# Reading a nanobody interface on a nuclear transport factor 2 family protein

The surface our nanobody covers is a patchwork of loops, strand segments and a short stretch of helix, with hydrophobic side chains lying among charged ones and exposed backbone. It belongs to a nuclear transport factor 2 family protein from Streptomyces inhibens. Every structure and binding outcome here is a computer prediction, and none has been measured.

Target sequence: MPTEEIPAAQADLLHRMYEIFNTQDVDDLTRAEFHPDVDWPNVLEGKRIHGVDGVLAYWKRQFAVAHPLVRIEGMAAEQDGRIAVHVRQGLRDANGDHWSDGTIDHVYTFRDGKVAHMEVREGTGPA

Starting nanobody: QVQLQESGGGLVQPGGSLRLSCAASGSFSRVWFLGWYRQPPGKQREWVATINVFDKTPYADSVKGRFAISRDNAKNTVYLQMNDLKPEDTAVYYCNAIKGNQPSWGQGTQVTVSS

A model of the two together, with the target as the first chain:
């Protein structure tokens, strides 16, 4: 019996979230699908952000300093109900897309059908 | 892993200038963002300026037109030129370097703007 299946709606949402992040058109989906009390990492300063408006402001600051990219390379359900998204990070410039050599995990918690928490973790995805 | 050390802070009168330096012990290779932040007395650390790997240099509104970030890759050093300094610019100034999702921070240099 397969265990730890990722719900189709959450997987679809996660794919859409990275698509809008990569095109920098983040407002509508984030306001619709993030919990009002969302807890999100500020990786530029190494601290946490609380609330949808804070996440959007943080992302817009990131977009002002670069064109960040994130590519999904896999997903896994965790035994505690969280979803680990195995991602490769990159950066776009005039010469194209530049990808990191390794992966990291974005680990999501959903509450009330909405994104409530994300943490960045060292990659545990495929070698 | 980038180890960072700020220098160039000090006491200066309003309207004066200072140039901060941030020297890295390692190469800026694969560093996506170099930034200056400051922590005023009794307040949270706030962003001041960034230079990215493609030399785009955004600034906080409070310093735009007065501060300039630059870098010298041959010396592995990033600079913050601060002109027309005001008492509200008083803070400990920190540089950071972002390699992937891992910020490295310097230990800070004190800037005091006082008559």

Residues are numbered sequentially along each chain, without an antibody numbering scheme. Each round edits the parent, the best nanobody so far.

## 1. Phe54Tyr

If we want tighter binding, is Phe54Tyr worth making? No, it is predicted to bind worse. In the parent, this CDR2 ring rests on the target's Leu91 and Asp93. Tyrosine adds only a hydroxyl, yet the variant finds no convincing binding position, so perhaps the site cannot accommodate a polar tip.

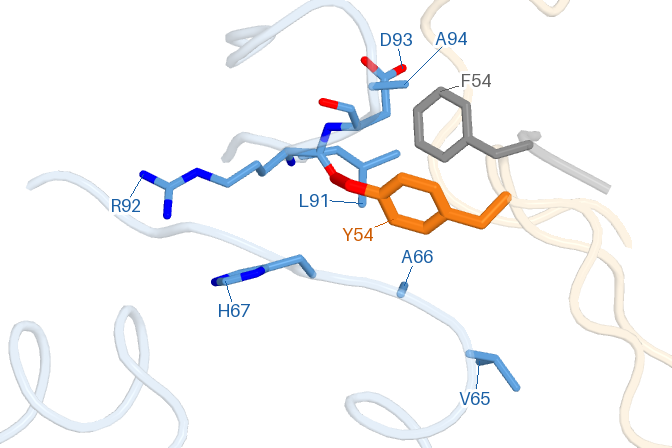
Phe54Tyr beside target Leu91 and Asp93, with the old side chain gray, the new one orange and target residues blue. Throughout, dashed lines are the polar contacts of just the one model drawn; a bond that most other predictions lack is treated as absent in the text.

## 2. Phe54Met

Up, down or flat: where does Phe54Met take binding? Down, in the prediction. Methionine stays hydrophobic but replaces the flat ring against target Leu91 and Asp93 with a flexible chain, and no reliable complex emerges. Greasiness alone seems insufficient here.

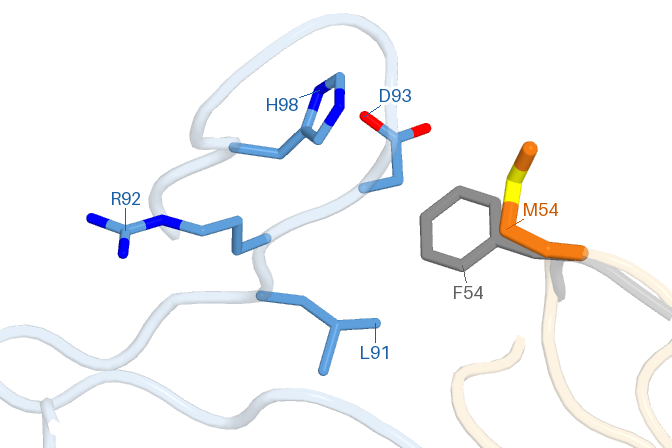
Phe54Met laid onto the parent's pose, with target Leu91, Arg92 and Asp93.

## 3. Pro103Lys

Is binding diminished by Pro103Lys? Yes, it is predicted to be. This CDR3 proline only grazes the target from Val43 to Gly46, and the variant's placement is uncertain. Such light contact does not explain the loss, though a long, charged side chain may sit poorly here.

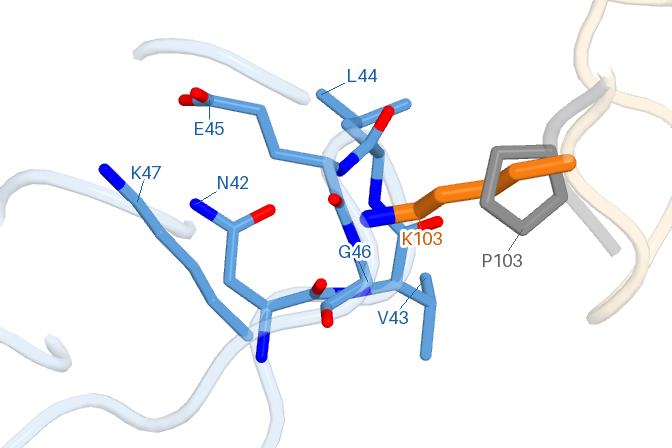
Pro103Lys laid onto the parent's pose, with target Val43 through Gly46.

## 4. Thr50Ala, Asn96Phe and Asn101Thr

Do Thr50Ala, Asn96Phe and Asn101Thr together weaken the interaction? Yes, the modelled interaction weakens. In the parent, Thr50 in CDR2 leans on target Val65. In CDR3, Asn96 hydrogen-bonds to the backbone of target Leu44, while Asn101 touches target Val43 and bonds to Gln89. The variant removes both amides and has no dependable pose, but we cannot single out one edit.

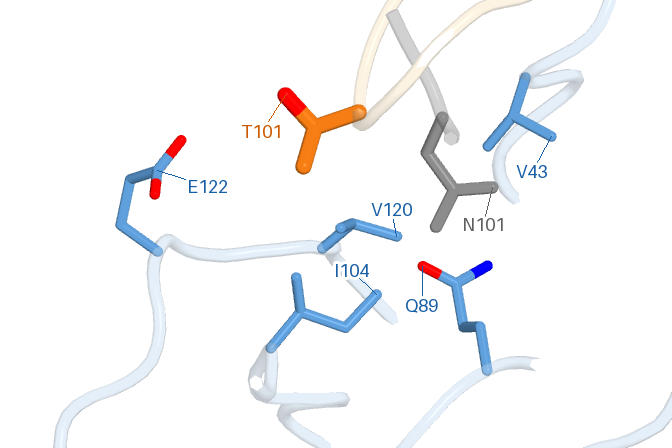
Asn101Thr laid onto the parent's pose, with target Val43 and Gln89.

## 5. Thr50Phe, Pro58Val and Pro103Thr

Does combining Thr50Phe, Pro58Val and Pro103Thr reduce affinity? Yes, predicted affinity falls. The nanobody's Thr50 and Pro58 both meet target Val65, while Pro103 skims the stretch around target Leu44. No trustworthy arrangement is found afterward. Crowding by the new ring or the loss of two stiffening prolines could be responsible.

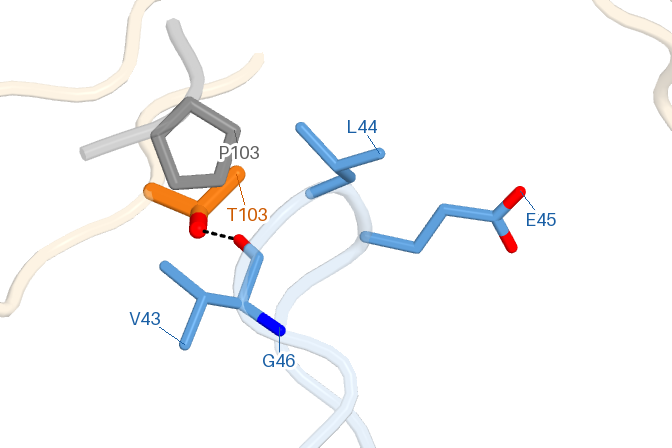
Pro103Thr with target Val43, Leu44, Glu45 and Gly46.

## 6. Pro58Glu

Would Pro58Glu be worth synthesizing for tighter binding? Probably yes, as predicted binding improves. Proline at this CDR2 position touches target Val65, and glutamate reaches both Val65 and Ala64 on the helix. No salt bridge appears, so the benefit may come from the longer side chain's carbons lying against the target. Glu58 is carried forward.

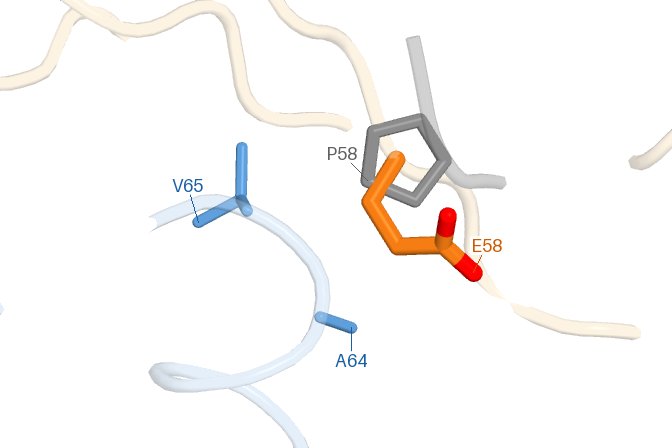
Pro58Glu with target Ala64 and Val65.

## 7. Asn52Ser

Does Asn52Ser send binding up, down or nowhere? Up, by a large predicted margin. Like asparagine, serine at this CDR2 position hydrogen-bonds to the backbone of target Val65, but it also nestles against that residue.

The neighbors shift too. The nanobody's Phe33 gains target Gln62, and its Phe54 gains target Ala66 while leaving His98. Nanobody Trp32 and Thr50 lose their packing on target Ser100 and Val65, respectively. A shorter hydrogen-bonding side chain plausibly lets the loops settle closer around the end of the helix. Ser52 joins the parent.

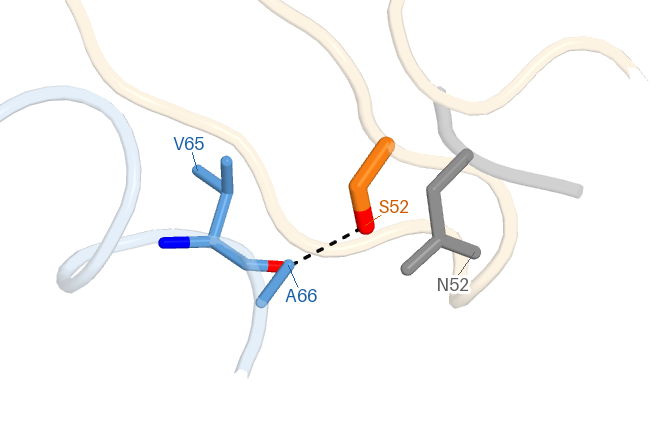
Asn52Ser with target Val65 and Ala66.

## 8. Asn101Pro

Does Asn101Pro diminish binding? No, predicted binding is about the same. In this parent, the nanobody's Asn101 merely brushes target Val43 and Glu122, and proline brushes Val43 and Val120. One marginal contact seems to replace another, and we keep asparagine.

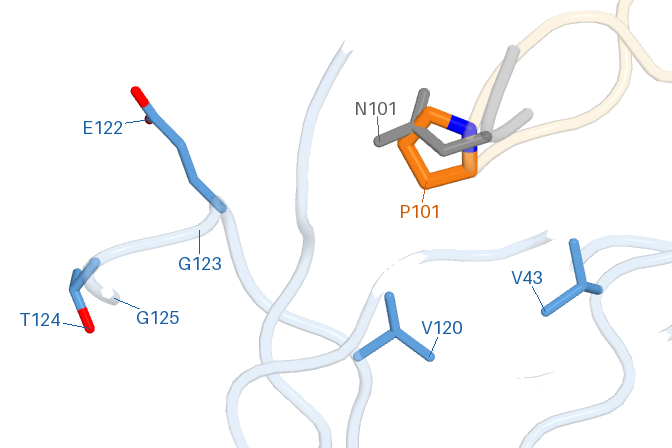
Asn101Pro with target Val43, Val120 and Glu122.

## 9. Trp32Tyr, Phe33Ile and Pro103Tyr

Is the interaction weakened by Trp32Tyr, Phe33Ile and Pro103Tyr together? Yes, and severely, in the prediction. In the parent's CDR1, Trp32 covers the target strand from Gln89 to Leu91, and Phe33 spans target Leu44, Gln62, Val65 and Ala66. Its Pro103 now rests on target Leu44 and Glu45. The variant cannot be placed with confidence. Shrinking two adjacent aromatics is a plausible cause, although the edits are not separated.

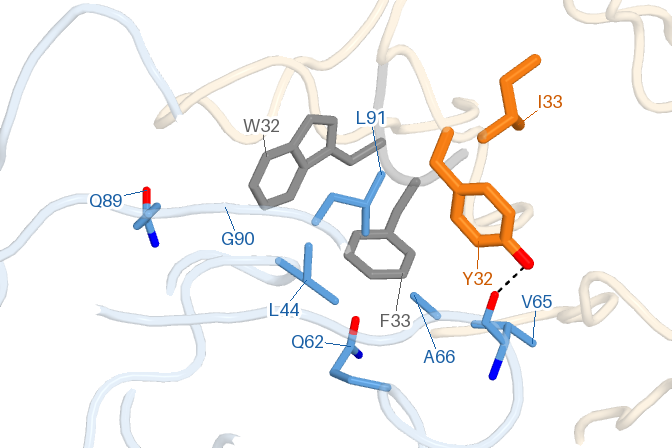
Trp32Tyr and Phe33Ile with target Leu44, Val65, Gln89 and Leu91.

## 10. Arg30Lys, Ile98Asn and Pro103Val

Do Arg30Lys, Ile98Asn and Pro103Val together lower affinity? No, predicted affinity rises. Arg30 in CDR1 began with a salt bridge to target Asp101, but has no stable contact in this parent, and neither does lysine. In CDR3, Asn98 keeps isoleucine's packing on target Leu44 and adds a hydrogen bond to the backbone of Val43. The nanobody's Val103 touches the target more lightly than proline does.

The new bond is an attractive explanation, since an amide suits exposed loop backbone, but no variant tests it alone. All three edits are carried forward.

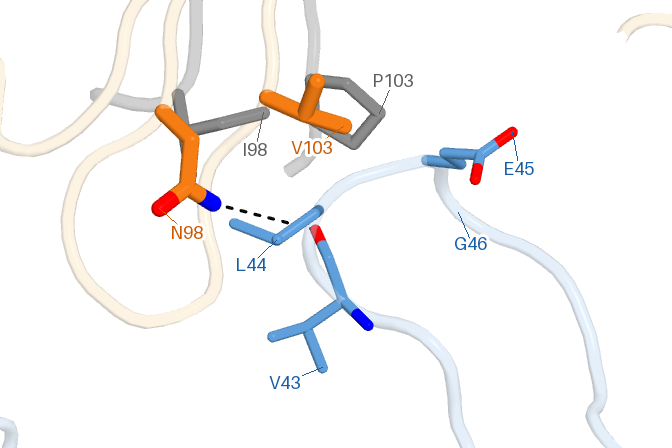
Pro103Val and Ile98Asn with target Val43 through Gly46.

## 11. Phe33Leu

For a tighter binder, should we make Phe33Leu? No, it is expected to bind far worse. Leucine holds on to target Leu44 but lets go of Gln62, Val65 and Ala66. The phenyl ring apparently bridges the target's loop and helix, a gap that the smaller side chain cannot span.

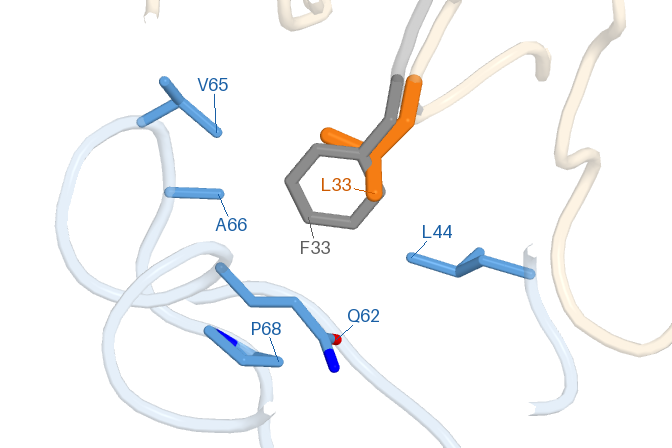
Phe33Leu with target Leu44, Gln62, Val65 and Ala66.

## 12. Phe33Glu

Up, down or flat for Phe33Glu? Sharply down, by prediction. The ring's broad packing dwindles to faint contact with target Leu44 and Val65, and a charge is a poor match for these hydrophobic neighbors. A new backbone hydrogen bond from nanobody Gly100 to target Gln89 does not appear to compensate.

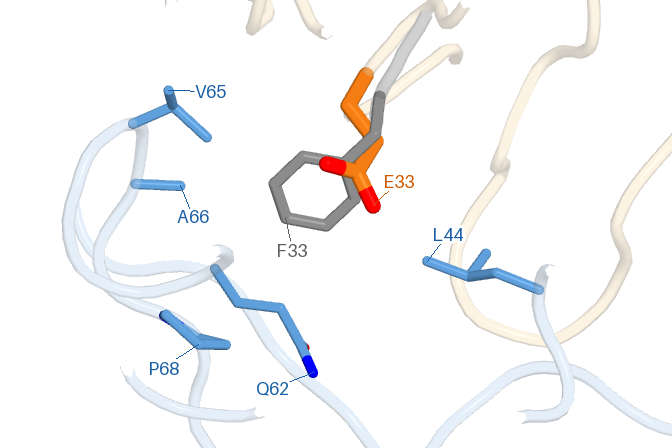
Phe33Glu with target Leu44, Gln62, Val65 and Ala66.

## 13. Ser52His, Lys56Leu and Gly100Met

Is binding diminished with Ser52His, Lys56Leu and Gly100Met? Yes, predicted binding is greatly diminished. The parent's Ser52 and Lys56 in CDR2 both lie against target Val65, and its Gly100 in CDR3 hardly reaches target Val43 and Gln89. No credible pose survives. Histidine may be too bulky for serine's snug place, though either other edit could contribute.

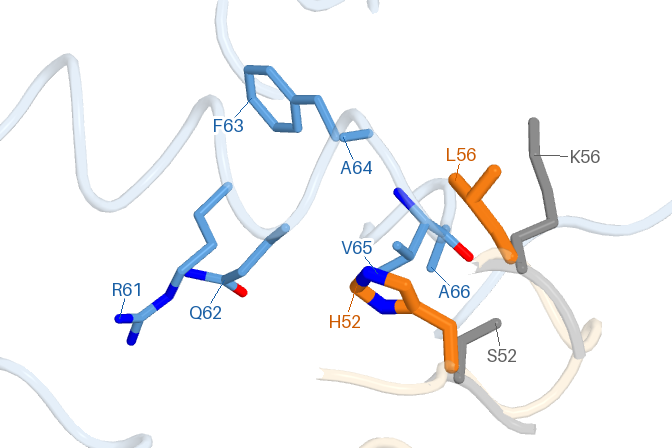
Lys56Leu and Ser52His laid onto the parent's pose, with target Ala64, Val65 and Ala66.

## 14. Thr50Asn, Phe54Gln and Asn101Trp

Do Thr50Asn, Phe54Gln and Asn101Trp loosen the interaction? Yes, the computed interaction is much weaker. The parent's Thr50 is only lightly engaged, but its Phe54 sits on target Ala66, Leu91 and Asp93. Its Asn101 now bonds to target Gln89 and lies against Ile104 and Val120. The variant's binding position is unresolved. Giving up both the ring and the amide could account for that, but we cannot apportion the loss.

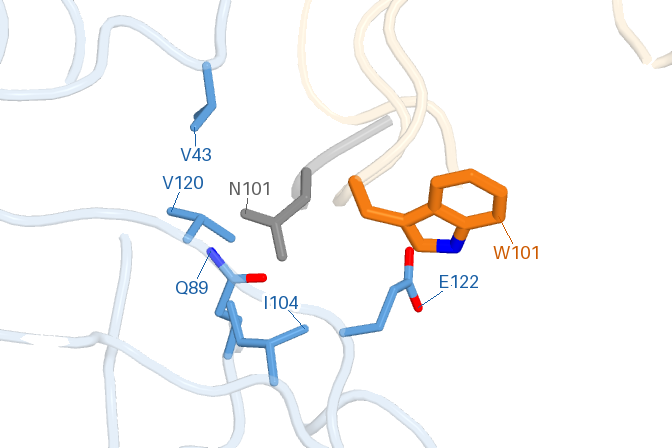
Asn101Trp laid onto the parent's pose, with target Gln89, Ile104 and Val120.

## 15. Lys56Ser

Does Lys56Ser reduce affinity for the target? Yes, modelled affinity decreases. Serine still meets target Val65, as lysine does. Nanobody Trp32 even gains a hydrogen bond to target Ser100, while the Phe33 and Phe54 rings pick up target Leu91 and Arg92, respectively. These contacts do not explain the decline, a reminder that more touching need not mean a better design.

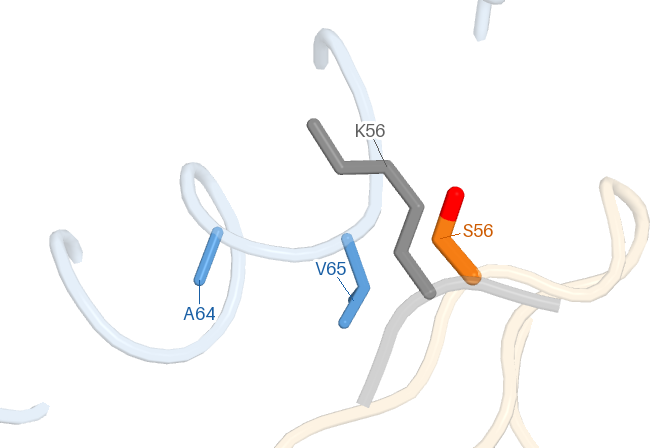
Lys56Ser with target Ala64 and Val65.

## 16. Phe33Ile, Lys56Asn and Gly100Ala

Are Phe33Ile, Lys56Asn and Gly100Ala together worth making for tighter binding? No, the prediction is far worse. The nanobody's Ile33 retains only target Leu44, and its Ala100 loses glycine's slight contact. Its Asn56 stays on target Val65 and adds a hydrogen bond to that backbone, while its Trp32 gains target Ser100. The loss of helix contact echoes Phe33Leu, making position 33 the likeliest cause, though not an isolated one.

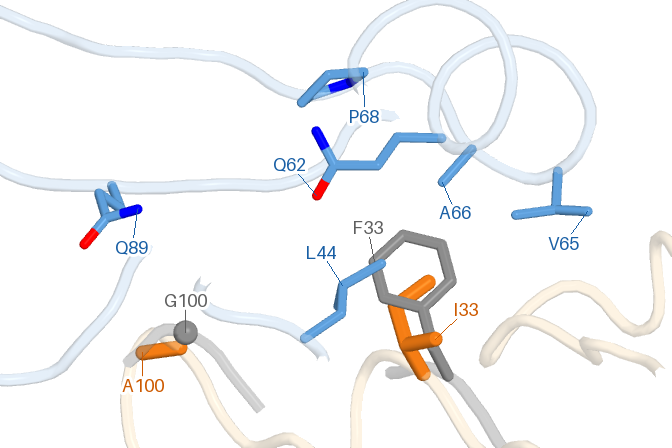
Phe33Ile and Gly100Ala with target Leu44, Val65 and Gln89.

## 17. Phe54His

Which way does Phe54His move binding: up, down or neither? A long way down, in the prediction. Histidine touches and hydrogen-bonds to target Asp93 but loses phenylalanine's packing on Ala66 and Leu91. An exposed polar bond, competing with water, is probably a poor trade for that hydrophobic contact.

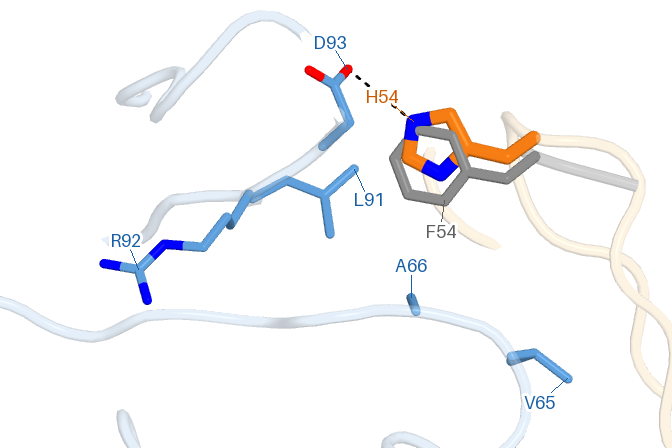
Phe54His with target Ala66, Leu91 and Asp93.

## What this target wants from a binder

The best design comes from round 10 and carries Arg30Lys, Asn52Ser, Pro58Glu, Ile98Asn and Pro103Val. It is predicted to bind far better than the start, with a confidently modelled interface.

Final nanobody: QVQLQESGGGLVQPGGSLRLSCAASGSFSKVWFLGWYRQPPGKQREWVATISVFDKTEYADSVKGRFAISRDNAKNTVYLQMNDLKPEDTAVYYCNANKGNQVSWGQGTQVTVSS

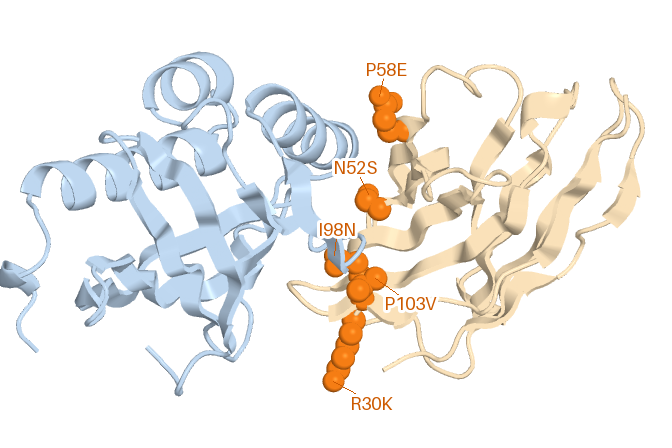
The whole final complex, with the target pale blue, the nanobody pale orange and side chains that differ from the start as orange spheres.

The predictions favor phenylalanine at nanobody positions 33 and 54. The first bridges target Leu44 and the helix around Val65, and the second covers target Ala66, Leu91 and Asp93. Beside them, the nanobody's Trp32 lies along the target strand from Gln89 to Leu91.

Around the helix, they favor a small hydrogen-bonding serine at nanobody position 52, with long side chains nearby: Lys56 against target Val65 and Glu58 against target Ala64.

In CDR3, the favored design uses amides. Its Asn96 and Asn98 bond to the backbone of target Leu44 and Val43, and its Asn101 to target Gln89, although none is shown to be essential on its own. From the framework, Tyr37 and Trp105 meet target Glu45, and Trp47 meets target Arg61.

The predictions argue against replacing either phenylalanine, even with a similar side chain, and against serine at nanobody position 56 or lysine at 103. Above all, they discourage trading broad hydrophobic packing for an extra hydrogen bond.